Mutational review of a minibinder against a plant O-methyltransferase domain

The target is an O-methyltransferase domain-containing protein from Mesangiospermae.

Target sequence: MSNHTKLIMKRILQIYKGFEGLKVLVDVGGGIGVTLSIITSKYPHIKGINYDLPHALANAPSYPGVEHVGGDMFESVHKGDAIFMKWILHDRSDEHCLKLLTNCFEALPDNEKVIIVESILHMAPKNTVSTNIPFEQDLLMLAQNPGGKERTQKEYETLAIKSGFFGCMVICSVYNSWVMEFPKTAHP

Starting binder sequence: MSEEEERKRKRRRKKRKKLNKERTKLVDEAEEEGRRKGYSQERVDAMIDPVIAEFRPLLIAAEQ

Predicted starting complex, target first:
């Protein structure tokens, strides 16, 4: 899992530029904090808040620029300038996703966003990255994104809208996943 | 932040909240009708699309 997280996040940081201007970034369901440690290593100006259940944090290492904060994402989400969620929505019901996203909405300033990494049903990435990836890694990426509760782009947009966000913007692909943004306002 | 800027921010937030509530109500109604009539997700999405399209310019204008 840690190697998979490093692979995905290194590629995200090559393509997606939306972290660059952030001051405080909350990673909801961040586990022991590997994702934020990678982000804050590239962007030392970002304060990372690694937000997860207390037991998930119990043995989390100390990382420069990362603070581990215990809580229940279905009750509240830690305040920040943006919220990041990688593979959090895909295995949850619409009811749980709406509760979580509503909590994210309340935790964000008006001009900010949630950043989501998920597969999109019927929306396979266009080839070029996967042609340079060993077949074993392609199978691992597919296995890490099984058909749990897979959602279409429209279904993600509906979750965003019902949680109060302006909508869903699909930004870029990373292996078999997509980076999406849910802005609170009509932000370019 | 000046007092004028704070008042404008509060007005925009109120307008956005009202528009979002109305948008969500219409989306919920479309989903409920789809469940009741057994519509495919594609057909429910087709009912939701015009709601999203109608509210998009209103939400953009509310941020002015």
């Amino acid at each position: 899992m840690s190697n998979h997280t490093k692979l995905i996040m290194k590629r995200i940081l090559q393509i997606y530029k939306g972290f660059e201007g952030l001051k405080v970034l909350v990673d909801v369901g961040g586990g022991i904090g590997v994702t934020l440690s990678i982000i804050t290593s590239k962007y030392p100006h970002i304060k990372g808040i690694n937000y997860d259940l207390p037991h998930a944090l119990a043995n989390a290492p100390s990382y420069p620029g990362v603070e581990h904060v215990g809580g229940d994402m279905f009750e509240s989400v830690h305040k920040g300038d943006a919220i990041f969620m990688k593979w959090i929505l895909h295995d949850r019901s619409d009811e749980h996703c709406l509760k979580l996203l509503t909590n994210c909405f309340e935790a964000l300033p008006d001009n900010e966003k949630v950043i989501i990494v998920e597969s999109i049903l019927h929306m396979a990435p266009k080839n070029t990255v996967s042609t340079n990836i060993p077949f074993e890694q392609d199978l691992l990426m597919l296995a890490q994104n099984p058909g749990g509760k897979e959602r279409t782009q429209k279904e993600y947009e509906t979750l965003a809208i019902k949680s109060g966000f302006f909508g869903c913007m699909v930004i870029c692909s990373v292996y078999n996943s997509w980076v999406m943004e849910f802005p609170k306002t009509a932000h370019p | 932040m000046s007092e004028e800027e704070e008042r404008k921010r509060k007005r925009r937030r109120k307008k956005r909240k009202k528009l979002n509530k109305e948008r969500t109500k219409l989306v919920d109604e479309a989903e409920e009708e789809g469940r009741r009539k057994g519509y495919s997700q594609e057909r429910v999405d087709a009912m939701i699309d015009p709601v999203i399209a109608e509210f998009r310019p209103l939400l953009i204008a509310a941020e002015q």

All structures and binding outcomes described here come from computation, and none has been measured.

The first mutant, K10A/T24V/D49S/R56T, ranks higher than the starting design and becomes the parent. On binder helix 1, T24 rests against target K162, whereas V24 lies against target I161, a plausible gain in hydrophobic packing. On helix 2, D49S gives up a salt bridge to target K154, and T56 keeps the contact that R56 makes with target F166. Position 10 has no lasting contact in either form. Elsewhere, binder R9 loses its salt bridge to target D110, while binder R13 and E31 add packing against target D110 and K162, respectively. No single mutation can be given the credit.

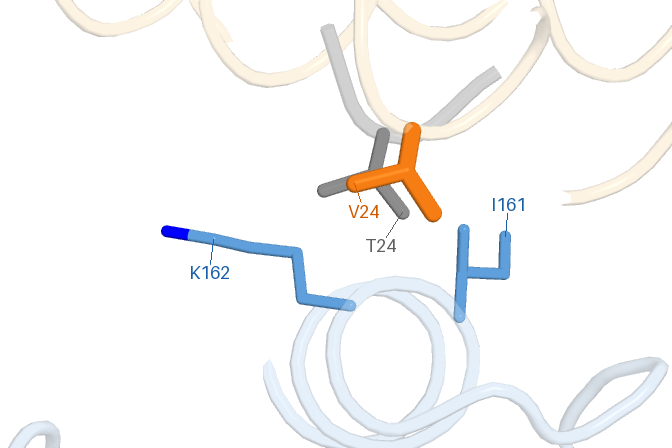
T24V beside target I161 and K162, with the old side chain in gray, the new one in orange and target residues in blue. Each close-up shows one of several predicted models, with close polar atoms joined by dashes; the text follows the consensus of the predictions, so the two can differ.

With I60H, computed binding goes down sharply. In the parent, I60 on helix 2 sits against target A186 in a loop. Histidine keeps that contact and also reaches target F166, and binder E63 picks up A186 as well. The added contacts do not explain the loss, though a polar ring may suit this nonpolar spot less well than an aliphatic side chain.

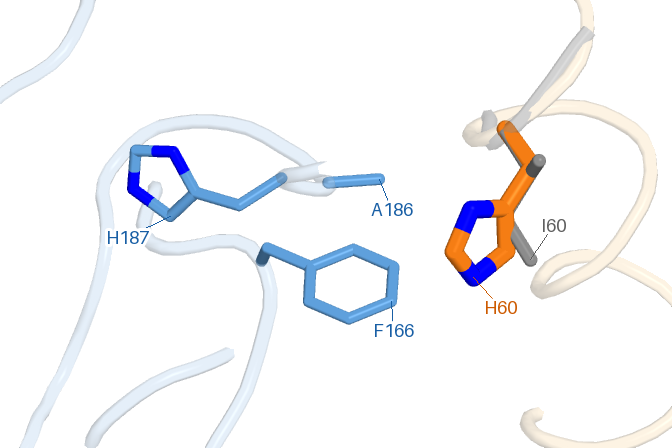
I60H with target F166, A186 and H187.

D45Q ranks about level with the parent and is not carried forward. Both side chains at this helix 2 position lean on target K154, and the longer, neutral glutamine adds a hydrogen bond to target T158. The negative charge seems dispensable here, or else the new bond makes up for its removal.

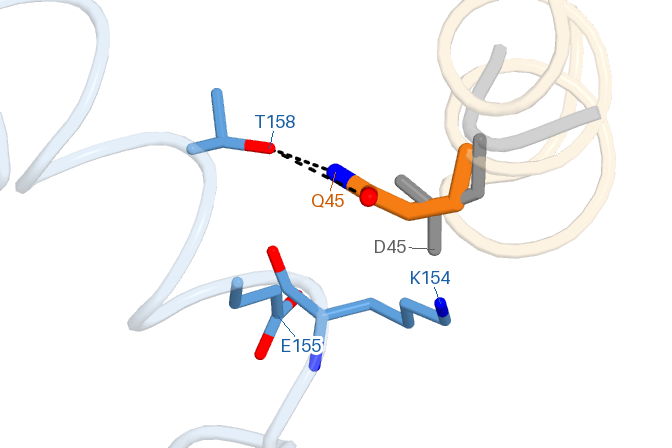
D45Q near target K154, E155 and T158.

V24D is predicted to bind far worse. The parent's valine contacts target I161, but the mutant cannot be placed on the target with confidence, so its contacts are unknown. A likely cause is the cost of stripping water from a carboxylate to set it beside a hydrocarbon side chain.

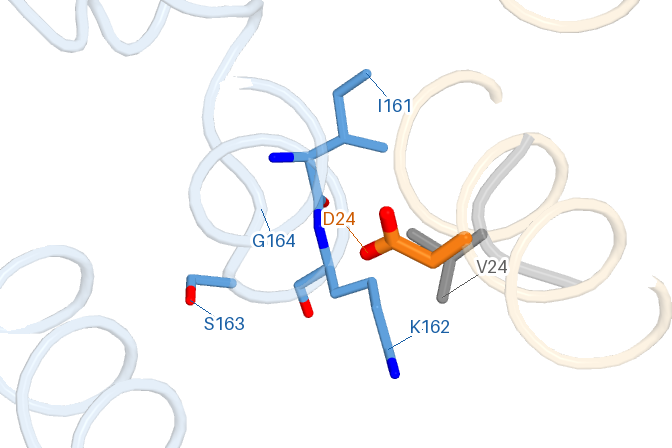
V24D laid onto the parent's pose, with target I161, K162, S163 and G164.

N20R is inferior to the parent by the score. N20, on helix 1, hydrogen bonds to the backbone of target G164. Arginine also bonds there and packs against target F105 and G164, while binder E63 gains packing and a backbone hydrogen bond at target A186. However, binder V24 comes away from target I161, which suggests that making room for the long side chain disturbs more valuable packing nearby.

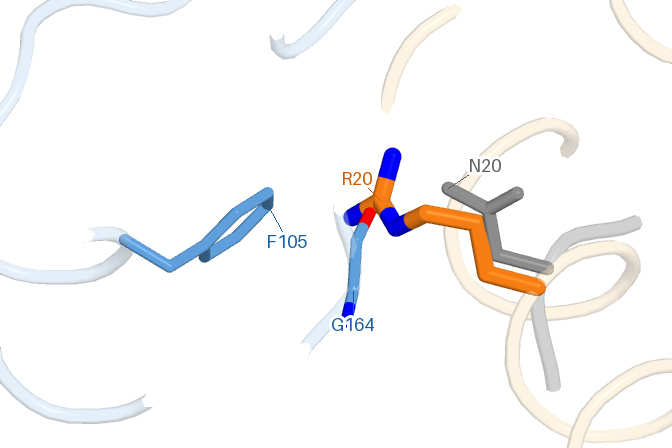
N20R alongside target F105 and G164.

For V24F, computed binding falls steeply. Where valine fits against target I161, phenylalanine leaves the binder with no reliable placement. Taken with V24D, this suggests that position 24 is selective for size as well as polarity, since an aromatic ring is hydrophobic but probably too large for the gap between the binder and target helices.

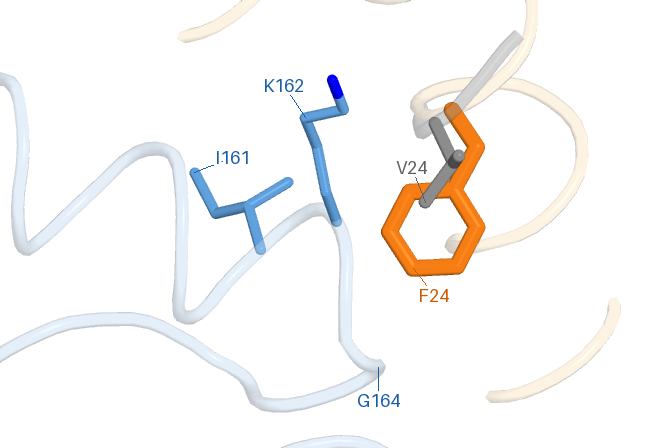
V24F superimposed on the parent's pose, with target I161, K162 and G164.

V27I is predicted to bind better, and this mutant is the new parent. Position 27 lies about one turn along helix 1 from V24, and its contact moves from target K162 to I161. Binder N20 now hydrogen bonds to the I161 backbone, while binder E31 loses its packing against K162 but retains a salt bridge to it. The extra carbon probably helps enclose I161 in a small hydrophobic cluster with binder V24 and I52.

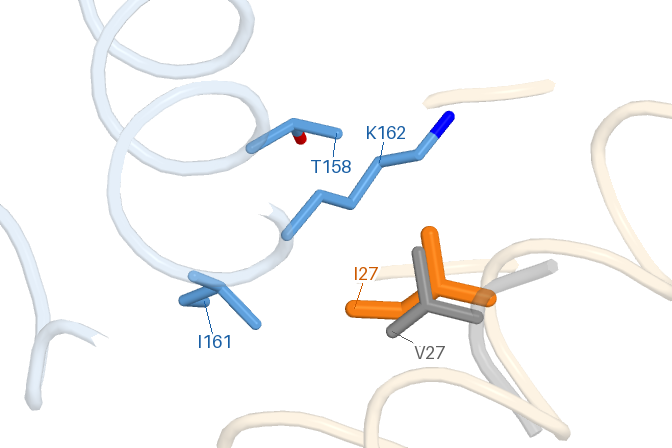
V27I with target T158, I161 and K162.

N20R/R23I/Q41Y/S49Y ranks much lower, and its binding mode is unresolved. In the parent, N20 bonds to the backbone of target I161, and R23 lies across I161 while bonding to the backbone of target F165 and F166. On helix 2, Q41 touches target E155 and S49 hydrogen bonds to target K154. An isoleucine side chain cannot replace the hydrogen bonds of R23, but N20R is already unfavorable alone and the tyrosines add bulk, so the cause may be shared.

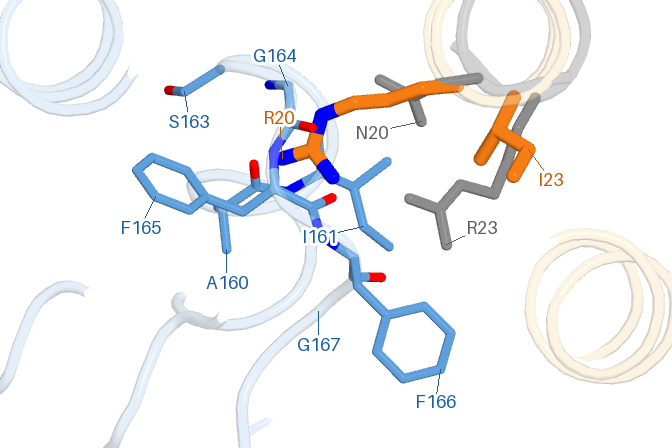
N20R and R23I laid onto the parent's pose, with target residues including I161, G164, F165 and F166.

R23A alone sends computed binding far down, leaving no dependable model of the complex. Alanine has neither the long aliphatic stem that covers target I161 nor the guanidinium group that donates hydrogen bonds to the backbone of target F165 and F166. This mutant isolates R23 as important, probably because it ties the target's helix and adjoining loop to binder helix 1 through one side chain.

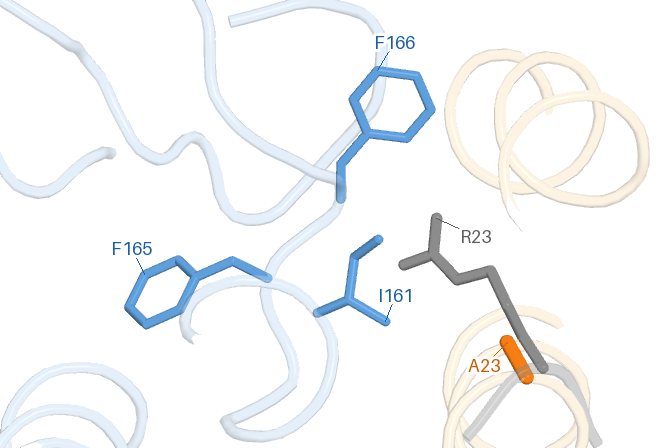
R23A overlaid on the parent's pose, with target I161, F165 and F166.

The combination N20F/D45L/S49D/E63S is far inferior by the score, and its position on the target is uncertain. Phenylalanine cannot form the side-chain hydrogen bond that N20 makes to the target I161 backbone. The other mutations alter binder D45 and S49, which meet target K154, and shorten E63, which rests on target T185 and H187. Aspartate at 49 is compatible with the starting complex, making it a less likely culprit, but the effects cannot be separated.

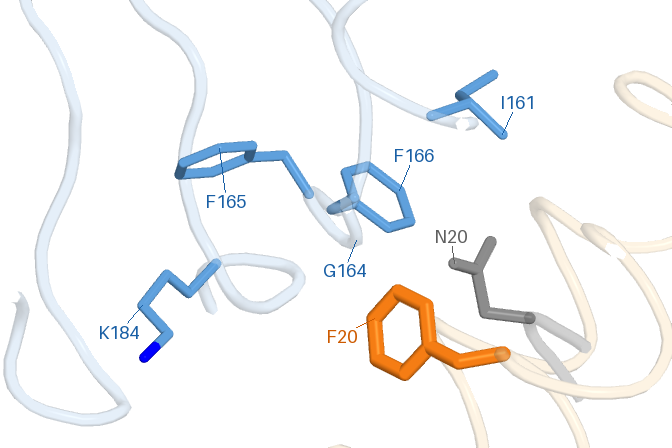
N20F among target I161, G164, F165, F166 and K184.

R13A/N20S/E31R/I60L is expected to bind much worse and yields no trustworthy pose. R13A removes a salt bridge to target D110, and E31R turns a partner of target K162 into a like charge. Serine may be too short to reach the target I161 backbone as N20 does, and leucine reshapes the side chain that meets target A186. Losing charge pairing at both ends of the helix 1 contact surface is a reasonable, unproven explanation.

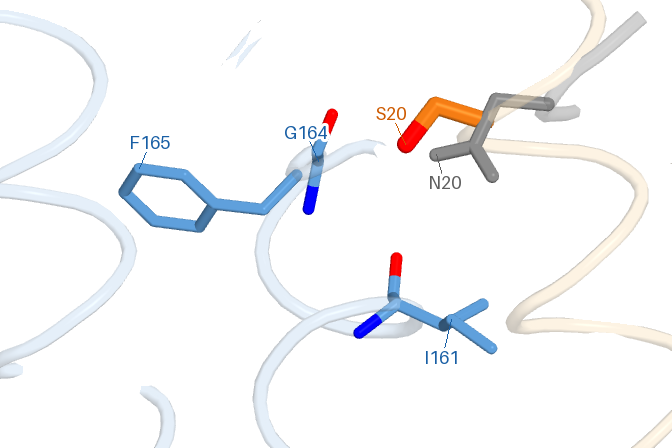
N20S placed on the parent's pose, with target I161, G164 and F165.

Computed binding drops heavily with D28G/S49D/I52S/E63K, for which no clear bound arrangement emerges. D28G removes a salt bridge to target K162 and puts a flexible glycine into helix 1. I52S swaps the hydrophobic side chain lying against target E157 and I161 for a small polar one. S49D changes a hydrogen bond partner of target K154, and E63K reverses the charge beside target T185 and H187. Any of these could contribute.

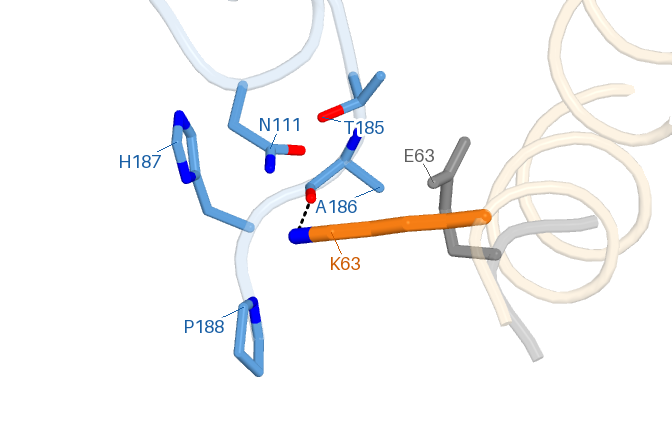
E63K near target N111, T185, A186, H187 and P188.

R16Q ranks lower than the parent. R16, on helix 1, forms a salt bridge with target D110 and packs against target T185, whereas glutamine loses the bridge and only grazes T185. The end of helix 2 also adjusts, with binder I60 moving from target A186 to F166 and binder E63 engaging A186. The result suggests that D110 is best served by a positive charge at 16, even with R13 close by.

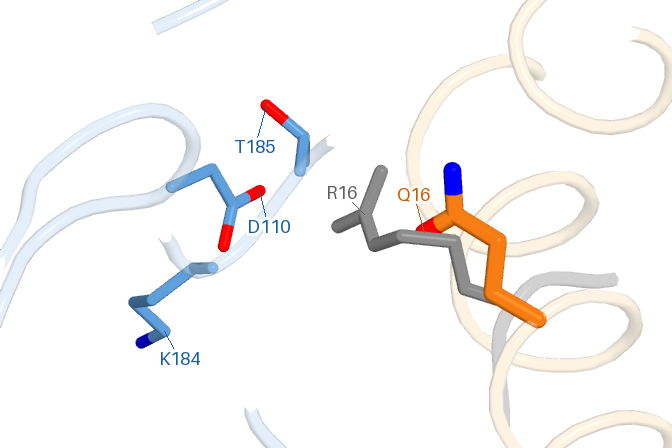
R16Q with target D110, K184 and T185.

N20E is predicted to bind much worse. The asparagine amide can donate a hydrogen bond to the target I161 backbone, while glutamate has no equivalent donor and finds no stable partner. Binder R13 and R16 both lose their salt bridges to target D110, and R16 also leaves target T185. New contacts from binder D45, I48 and I60 to target T152, K154 and F166, respectively, do not compensate. A negative charge facing backbone carbonyls may push this stretch of helix 1 away.

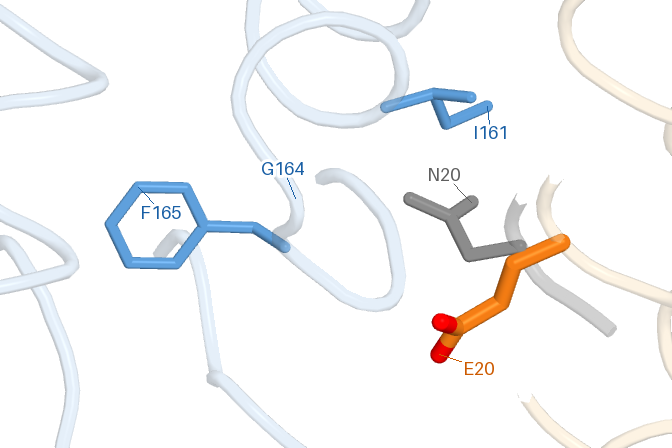
N20E beside target I161, G164 and F165.

V24T/I27V/E31I/Q41S ranks far below the parent. It returns positions 24 and 27 to their starting residues, and both let go of target I161: T24 contacts only target K162, and V27 just brushes target T158. I31 cannot keep the salt bridge to K162, S41 scarcely reaches target E155, and the backbone partner of binder N20 shifts back from target I161 to G164. The pattern supports the value of covering I161, although the lost salt bridge may matter too.

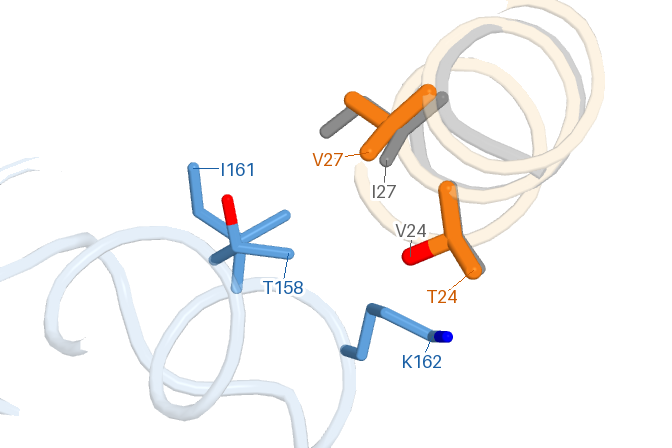
V24T and I27V with target T158, I161 and K162.

With E63L, computed binding goes down by a wide margin. E63 sits at the end of helix 2 against target T185 and H187, and the leucine mutant has no well-defined pose. Those modest contacts do not account for so large an effect. Glutamate may suit the polar edge of the site better than a hydrophobic side chain does.

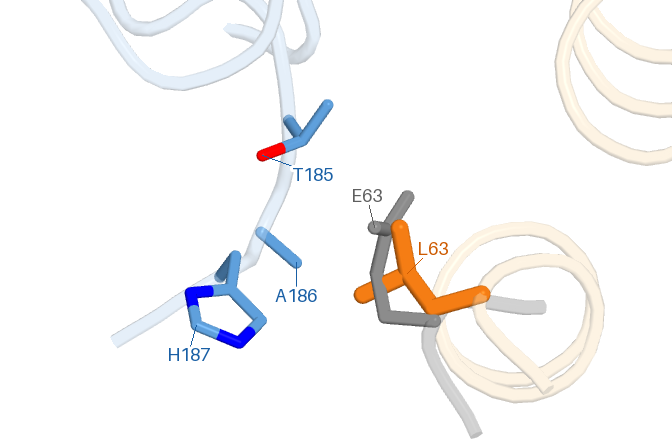
E63L next to target T185, A186 and H187.

R9Q/K14A/P50A/A62V is superior by the score and becomes the parent. None of these positions holds a persistent contact with the target before or after mutation, so direct interactions do not explain the gain. Replacing proline with alanine may regularize helix 2, and removing R9 and K14 may ease repulsion along the very basic helix 1. Neither idea is tested separately.

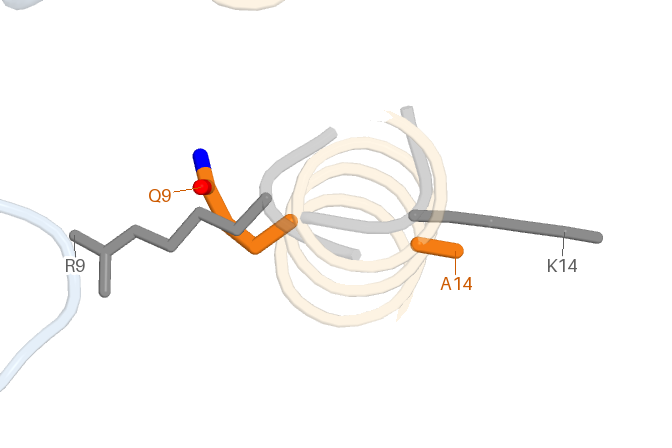
R9Q and K14A on the binder, with no target residue close enough to be drawn.

V24Q/I27Q/I48D/I52H is predicted to bind far worse, and it cannot be positioned reliably. In the parent, V24, I27 and I52 all meet target I161, with V24 also against target K162 and I52 against target E157. Binder I48 makes only glancing contact with target K154 and T158. Making all of them polar probably dismantles the hydrophobic center of the interface, and it may also loosen the binder's own fold.

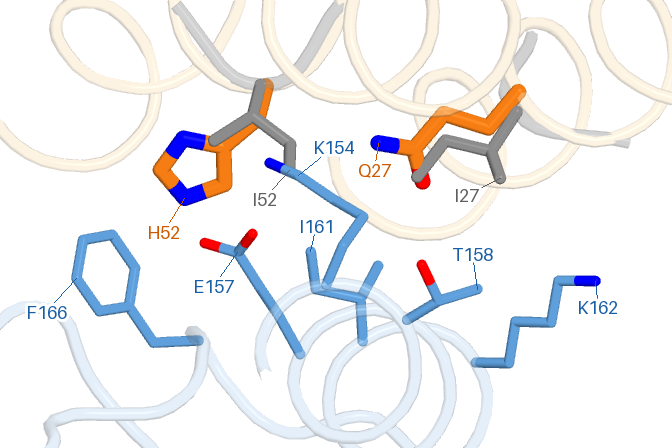
I52H and I27Q laid onto the parent's pose, with target K154, E157, T158, I161, K162 and F166.

The best design overall carries R9Q/K10A/K14A/T24V/V27I/D49S/P50A/R56T/A62V. It ranks far higher than the starting design, and its interface is predicted with confidence.

Final binder sequence: MSEEEERKQARRRAKRKKLNKERVKLIDEAEEEGRRKGYSQERVDAMISAVIAEFTPLLIAVEQ

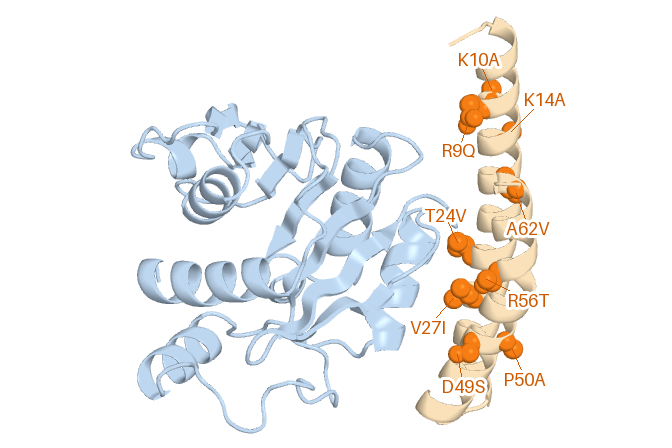
The whole final complex, with the target in pale blue, the binder in pale orange and side chains that differ from the start as orange spheres.

The predictions favor a binder that surrounds target I161 with branched aliphatic side chains, namely V24, I27 and I52. Fit appears to matter, since isoleucine outranks valine at 27, while both a charged aspartate and a bulky phenylalanine are strongly disfavored at 24. The case for I52 rests on its contacts and on combined mutants. Beside this cluster, the predictions favor hydrogen bond donors of suitable length for the target backbone: R23 for F165 and F166, and N20 for I161. Truncating R23 or making position 20 acidic is very costly, and arginine at 20 carries a smaller penalty.

Around that center, the favored design pairs charges, with binder R13 and R16 facing target D110 and binder D28 and E31 facing target K162. Of these, only R16 is tested alone. Along helix 2, T56 and L59 cover target F166, while I60 and E63 meet the target loop at T185 and A186, where the predictions argue against histidine at 60 and leucine at 63. Position 45, near target K154, accepts either aspartate or glutamine. Mutations away from the interface can also improve predicted binding, whereas additional contacts at its edge do not by themselves make a design rank higher.